A nanobody against a molybdopterin synthase sulfur carrier subunit

A glutamate on a helix, next to a tyrosine, is the landmark of this site on the molybdopterin synthase sulfur carrier subunit from Betaproteobacteria. The binder is a 121-residue nanobody. All structures and all shifts in binding described here come from calculation, and none has been checked by experiment.

Target: MIKVLFFAKLREELRINELDIEYKAEVASIRDLISYLRQEYQQIDNVKNIKAAVNQELVLDWDLSLNDGDEVAFFPPITGG

Starting nanobody: QVQLVESGGGLVQAGDSLRLSCAASGLTFSSYKMGWFRQAPGREREFVASINIKDIALYGTDSVKGRFAISRDNAKNTMYLQMNSLKPEDTAVYYCAAWGAKSGIDDVRYWGQGTQVTVSS

Co-folded model of the target and the binder:
């Protein structure tokens, strides 16, 4: 399973704290995972420039492979202005 | 003319297992996302699990974590929910649901009439 967490405005838009997703090749990168989630929860499109962390570490390269058992957090950017 | 019929519910004791089935007529499972929702007395209906047309399973509540497994058999037009280590808080009416491959979880098109699961200690 991949555990997915949502924070801040993204959590508010979805009204969901977390989901569990079966680990498969179709969701084995952050990019593939968020594409799958957008098909299930179209409200994700209401939040722009979403950031991701894998196992509590911010990840900028969304094409890196996820592992089974990973925890992926999605959250909006924090802006200074 | 689409019908979803749940079965396999009943009265069981805490720690027991049940397998729910959802048989469909008037639609072809391989073209639809399918899922299970449940509603306990006095609570809002909640998402339990879904399976998309590529057989990716999604589980929506931490309270069922690791205890429930969704599957389907497209040749039999039947979806299953295996429920293990049942707890009294799993007591609810369980609904089978179906929606289009391009639709999200908020766009359920067809609902079953529900099957009661009661877990006592």
């Amino acid at each position: 399973m991949i555990k997915v967490l949502f924070f801040a405005k993204l959590r508010e838009e979805l009204r969901i704290n977390e989901l569990d997703i079966e680990y498969k090749a179709e969701v084995a990168s952050i990019r593939d995972l968020i594409s799958y989630l957008r098909q299930e929860y179209q409200q994700i499109d209401n939040v722009k420039n979403i950031k991701a962390a894998v196992n509590q570490e911010l990840v900028l390269d969304w094409d890196l492979s996820l592992n089974d058992g990973d925890e992926v957090a999605f959250f909006p950017p924090i802006t200074g202005g | 003319q689409v019908q979803l019929v749940e079965s396999g519910g009943g009265l069981v004791q805490a720690g027991d297992s049940l397998r729910l089935s959802c048989a469909a007529s008037g639609l072809t499972f391989s073209s639809y996302k399918m899922g299970w929702f449940r509603q306990a007395p006095g609570r809002e209906r909640e998402f339990v699990a879904s399976i998309n047309i590529k057989d990716i399973a999604l589980y929506g509540t931490d309270s069922v974590k690791g205890r429930f497994a969704i599957s389907r058999d497209n040749a039999k037009n039947t979806m299953y929910l295996q429920m293990n280590s049942l707890k009294p808080e799993d007591t609810a009416v369980y609904y089978c649901a179906a929606w289009g491959a391009k639709s999200g979880i908020d766009d359920v098109r067809y609902w079953g009439q529900g099957t009661q699961v009661t877990v006592s200690s």

Numbering is sequential along each chain, not by an antibody scheme. That glutamate, target Glu40, forms a salt bridge with binder Lys33 in CDR1 and a backbone hydrogen bond with Ile105 in CDR3. In CDR2, binder Ala57 and Tyr59 pair with the backbone of target Glu22 and Asp20, while Leu58 rests against target Leu19, Ile21, Glu40 and Tyr41. Each trial changes the binder and is compared with the parent sequence, the best design so far.

Trial 1 combines A57V and Y59A in CDR2 with I105M in CDR3, for a large predicted loss. The variant has no reliable placement on the target. All three original residues make backbone hydrogen bonds, which the replacements could in principle keep, but alanine cannot reproduce the ring of Tyr59 lying against target Met1 and Asp20.

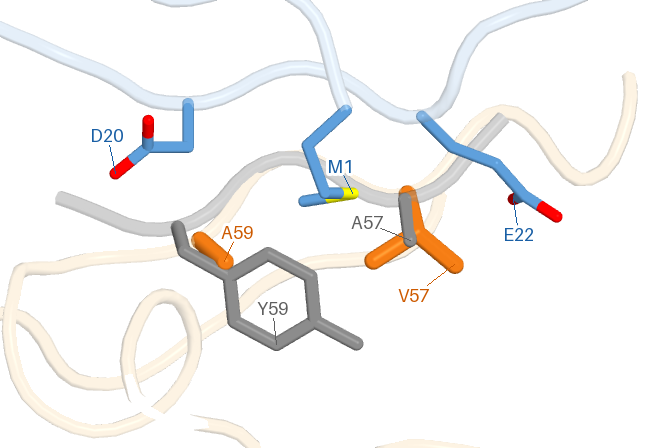
A57V and Y59A near target Met1, Asp20 and Glu22, with old side chains gray, new ones orange and target residues blue. Here and below, any dashes link polar atoms that lie close in one sampled model; the text counts only contacts that most of the models share.

Trial 2, I56V in CDR2 with W99R in CDR3, is favored by the calculation. Trp99 only grazes target Glu40, whereas Arg99 forms a salt bridge with it, a plausible source of the gain. The smaller Val56 keeps isoleucine's contacts with target Glu26 and Tyr36. Binder Lys54 gains contact with Glu26, while hydrogen bonds from binder Asp106 to target Gln43 and from Ala57 to Glu22 disappear, though the Ala57 backbone pairing remains. This variant becomes the parent sequence.

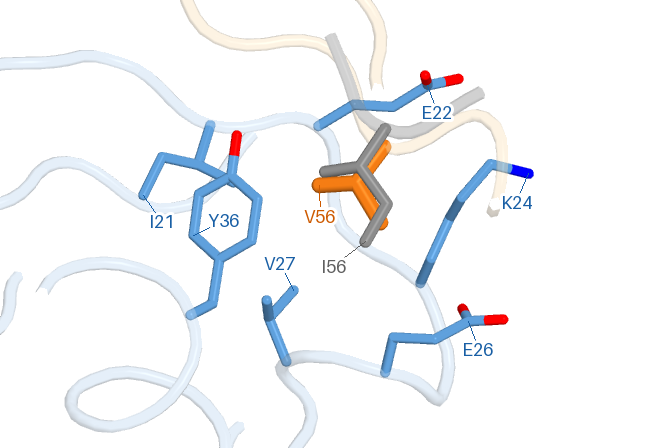
I56V among target Lys24, Glu26 and Tyr36.

Trial 3 brings N52D in CDR2 and S103A and I105V in CDR3, and comes out ahead in the prediction. Val105 preserves the backbone bond to target Glu40 and the packing against Tyr41, and Ala103 stays as peripheral as serine. Binder Lys33 gains a hydrogen bond to target Gln39, and framework Lys65 now touches target Asp20. Asp52 puts a negative charge near Glu40, normally a cost, so the altered residues' own contacts do not explain the gain. All three changes join the parent sequence.

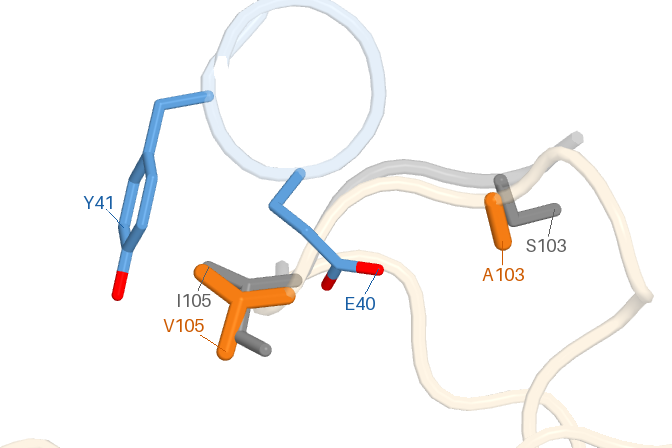
I105V and S103A with target Glu40 and Tyr41.

Trial 4 makes K54G, A57F and L58I in CDR2 and is strongly disfavored, with no dependable binding mode. Glycine gives up the Lys54 contact with target Glu26, and phenylalanine adds bulk where Ala57 meets Glu22. Isoleucine branches closer to the backbone than leucine and may fit differently between target Ile21 and Tyr41. The parent sequence stands.

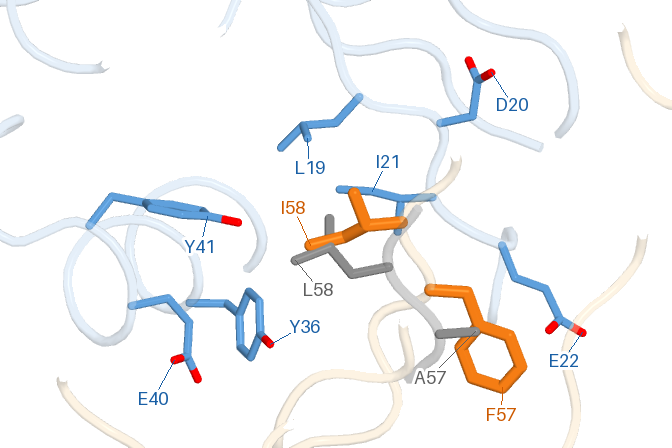
L58I and A57F near target Ile21, Glu22 and Tyr41.

Trial 5, with K33H, L58H and V105N, falls far behind in the prediction, and its position on the target is uncertain. Histidine is shorter than lysine and mostly neutral, a poor substitute in the bridge to target Glu40. His58 and Asn105 also bring polar groups to the places where hydrocarbon side chains meet target Tyr41.

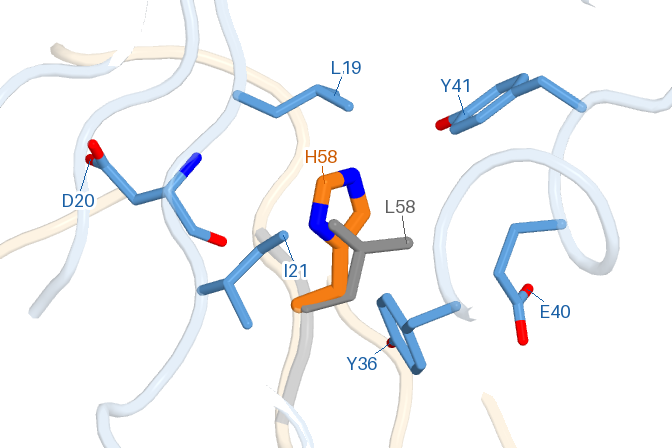
L58H, overlaid on the parent pose, near target Leu19, Ile21 and Tyr41.

In trial 6, A57P and Y59A give a steep predicted loss and no trustworthy complex. Proline lacks the backbone amide hydrogen and could disrupt the pairing with target Glu22. Ala59 again removes the ring that covers target Met1 and Asp20. Either could be responsible.

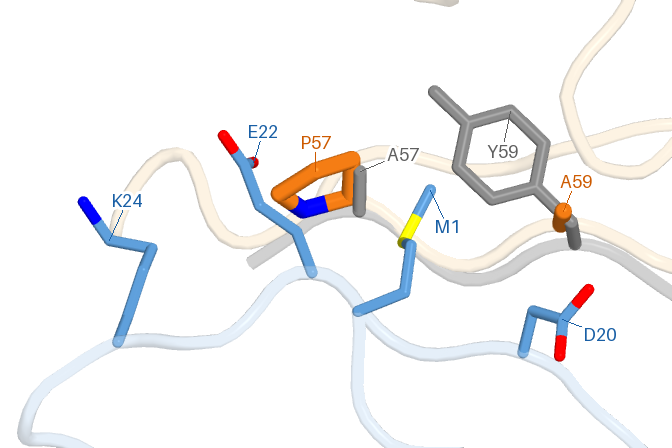
Y59A and A57P, overlaid on the parent pose, near target Met1, Asp20 and Glu22.

Trial 7 introduces D55P, A57F and L58M, which the calculation heavily disfavors. No clear docking emerges. Binder Asp55 hardly reaches target Glu22 and Lys24, but proline there may reshape CDR2. Phe57 could crowd the backbone pairing, and methionine replaces the compact branch of Leu58 with a flexible chain.

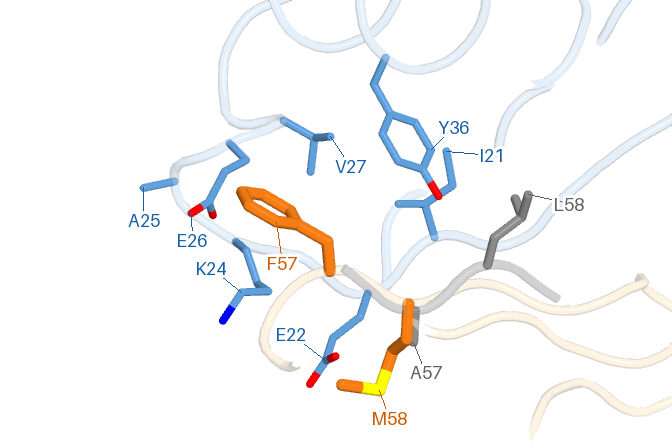
L58M and A57F, overlaid on the parent pose, near target Ile21, Glu22 and Tyr36.

For trial 8, K33R, Y59S and K102L, the predicted loss is large and the pose unresolved. Arginine keeps the charge of Lys33, though its broader tip may not suit both target Gln39 and Glu40. Serine removes the Tyr59 ring, while Lys102 in CDR3 has little contact to lose, only skimming target Gln39 and Gln42.

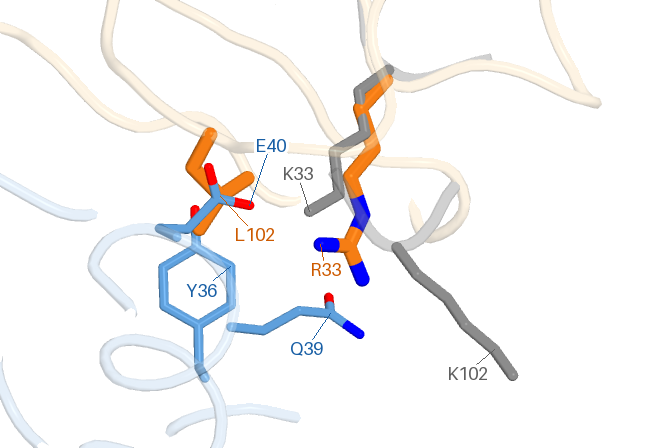
K33R and K102L, overlaid on the parent pose, with target Tyr36, Gln39 and Glu40.

Trial 9 joins V56R, K102T and V105M and comes out far behind, without a credible modelled interface. In the parent sequence, Val56 nestles against target Lys24, Glu26 and Tyr36. Arginine might pair with Glu26, but it is much longer and shares the charge of Lys24. Met105 also lengthens the side chain facing target Tyr41.

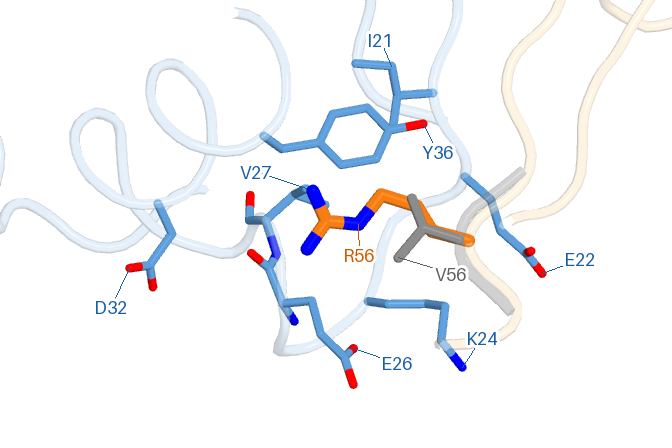
V56R, overlaid on the parent pose, among target Lys24, Glu26 and Tyr36.

Trial 10 pairs L58Q with Y59Q, and the calculation disfavors it by a wide margin. The nanobody finds no settled position. Glutamines could still make backbone bonds, so the likelier problem is that polar amides replace the nonpolar surfaces meeting target Met1, Leu19, Ile21 and Tyr41.

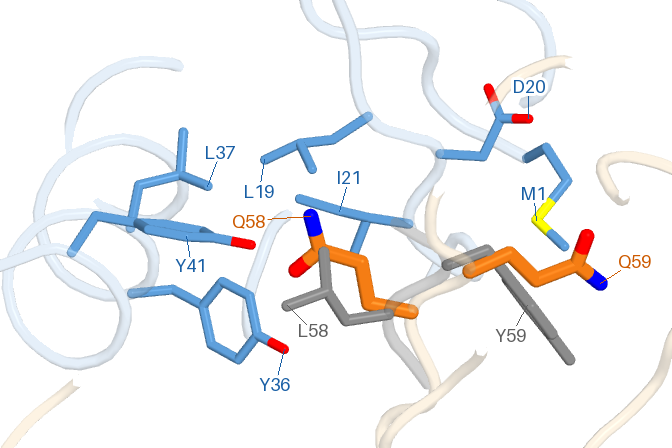
L58Q and Y59Q, overlaid on the parent pose, near target Met1, Leu19, Ile21 and Tyr41.

Trial 11 makes V56I, L58F and Y59F, a large predicted loss. Here the complex remains well defined. Phe59 keeps the tyrosine's contacts, and Phe58 keeps those of leucine while adding target Tyr36. Ile56 no longer touches target Lys24, binder Lys65 leaves target Asp20, and binder Asp52 is no longer close to Glu40. These small differences do not explain so large a drop, but they show that an added contact need not improve a design.

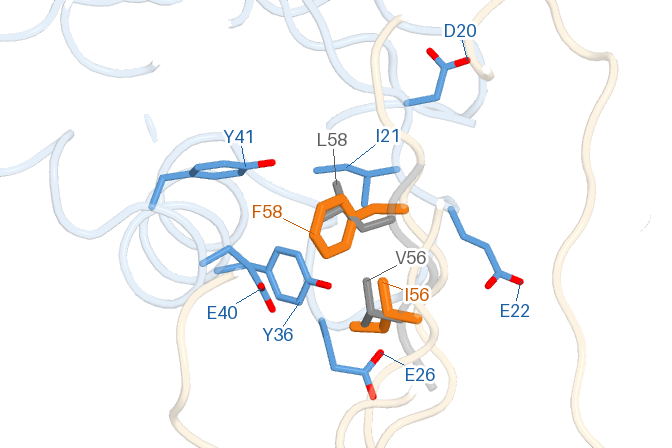
L58F and V56I near target Ile21, Glu26, Tyr36 and Tyr41.

With K33R and V105R, trial 12 lands far behind in the prediction and yields no reliable pose. Extra positive charge might seem suited to target Glu40, but Val105 binds that residue through its backbone and uses its side chain against Tyr41. A long, charged arginine may fit poorly there, and Arg33 may disturb the existing salt bridge.

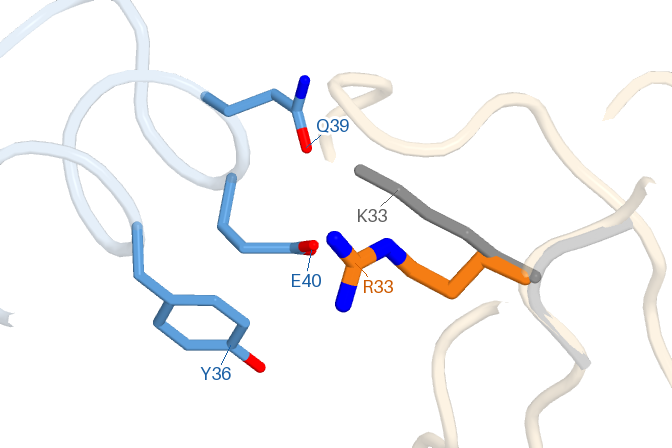
K33R, overlaid on the parent pose, beside target Gln39 and Glu40.

Trial 13, L58F with G104P, is sharply disfavored and cannot be placed with confidence. Since Phe58 still allows a defined complex in trial 11, suspicion for the lost pose falls partly on proline. Gly104 only brushes target Gln39, Glu40 and Gln42, but its flexibility may help the neighboring Val105 form its backbone bond.

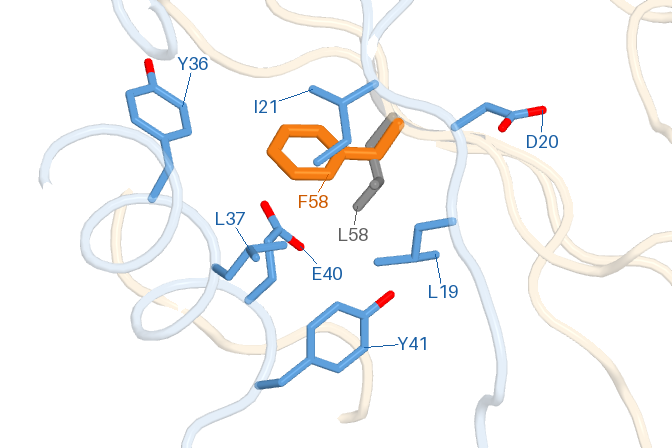
L58F among target Leu19, Ile21, Tyr36 and Tyr41.

Trial 14 combines K54W, L58E and A103Q for a heavy predicted loss, with the binding mode left in doubt. Glu58 would put a negative charge against a largely hydrophobic patch and next to target Glu40. Trp54 removes a positive charge beside target Glu26, and Gln103 enlarges a residue at the rim.

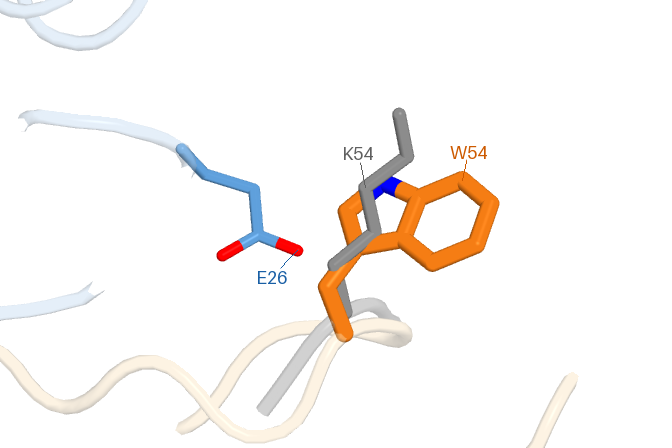
K54W, overlaid on the parent pose, beside target Glu26.

In trial 15, D52N, V56T and R99N come out well behind, and no convincing complex is predicted. Restoring Asn52 removes a like charge near target Glu40, but Asn99 gives up the salt bridge to it. Threonine keeps valine's shape while placing a hydroxyl near target Tyr36. Any relief at position 52 is apparently outweighed.

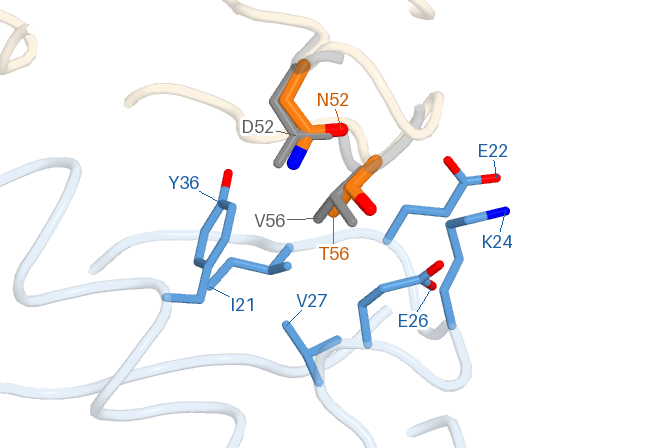
V56T and D52N, overlaid on the parent pose, with target Lys24, Glu26 and Tyr36.

Trial 16 makes R99D and V105I, and the predicted loss is severe, with no firm pose. Isoleucine at 105 makes the same contacts as valine in earlier designs, so the charge reversal is the likelier cause. Asp99 would repel target Glu40 where arginine attracts it.

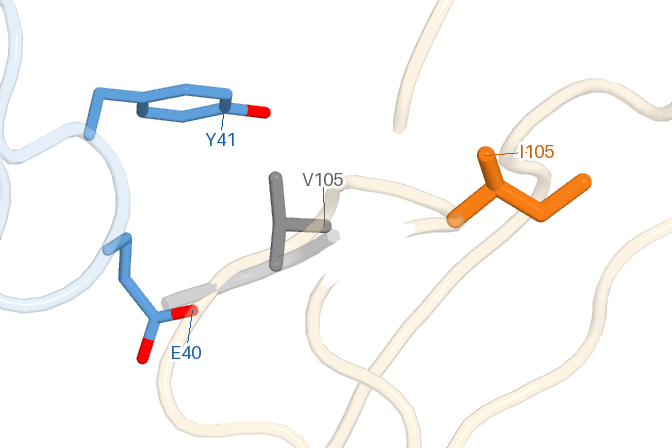
V105I, overlaid on the parent pose, beside target Glu40 and Tyr41.

Trial 17, D52F with V105Y, is strongly disfavored by the calculation, which gives no clear orientation. Both changes put aromatic rings where small side chains flank target Glu40. Phe52 removes a like charge and Tyr105 could in principle stack on target Tyr41, but there may be too little room.

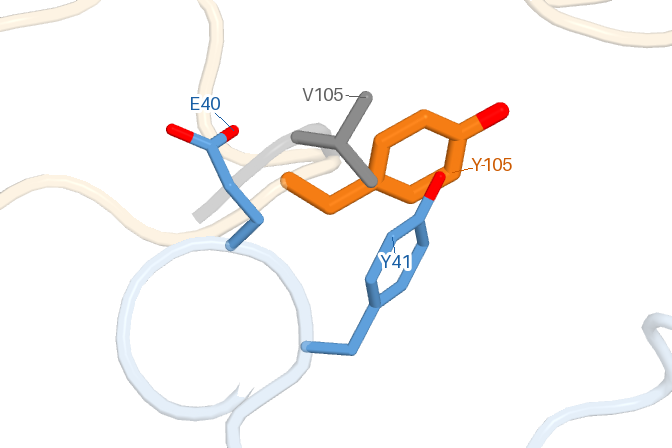
V105Y, overlaid on the parent pose, beside target Glu40 and Tyr41.

Trial 18 introduces L58R and A103Y and ends up far behind in the prediction, its interface undefined. Although target Glu40 is nearby, Arg58 would have to carry its charge into the nonpolar patch around Leu19 and Ile21. Tyr103 adds bulk where alanine scarcely meets target Gln39 and Glu40.

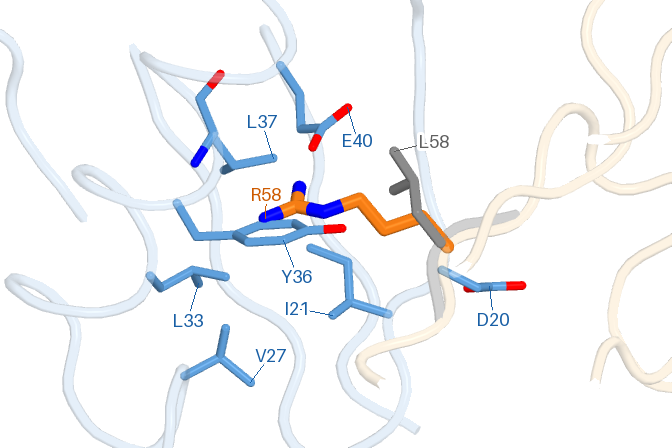
L58R, overlaid on the parent pose, near target Ile21, Tyr36 and Glu40.

The best design is the one from trial 3, carrying N52D, I56V, W99R, S103A and I105V. It comes out far ahead of the start in the prediction, with a confidently modelled interface. No change is tested alone, so individual contributions remain inferences.

Final nanobody: QVQLVESGGGLVQAGDSLRLSCAASGLTFSSYKMGWFRQAPGREREFVASIDIKDVALYGTDSVKGRFAISRDNAKNTMYLQMNSLKPEDTAVYYCAARGAKAGVDDVRYWGQGTQVTVSS

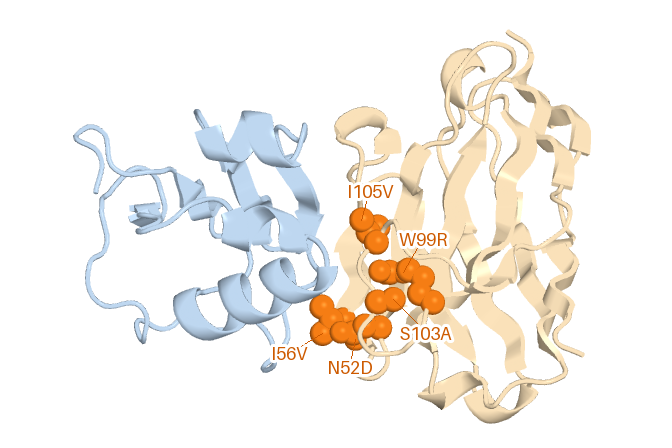
The final complex, with the target pale blue, the binder pale orange and side chains that differ from the start as orange spheres.

Against this target, the predictions favor positive charges at target Glu40, supplied by binder Lys33 and Arg99. They favor a CDR2 that pairs with the backbone of target Asp20 and Glu22, with a small Ala57, leucine at 58 against Leu19, Ile21 and Tyr41, and a ring at 59, preferably the original tyrosine, over Met1. Compact hydrophobic side chains suit binder positions 56 and 105, where valines meet target Tyr36 and Tyr41.

The calculation disfavors combinations that put polar or charged residues at 58, remove the ring at 59, replace Lys33 or Arg99, add bulk at 52, 56, 57 or 105, or place proline in the contacting loops. Even conservative changes at 58 appear only in variants predicted to be much worse, so side-chain shape seems to matter as well as chemistry.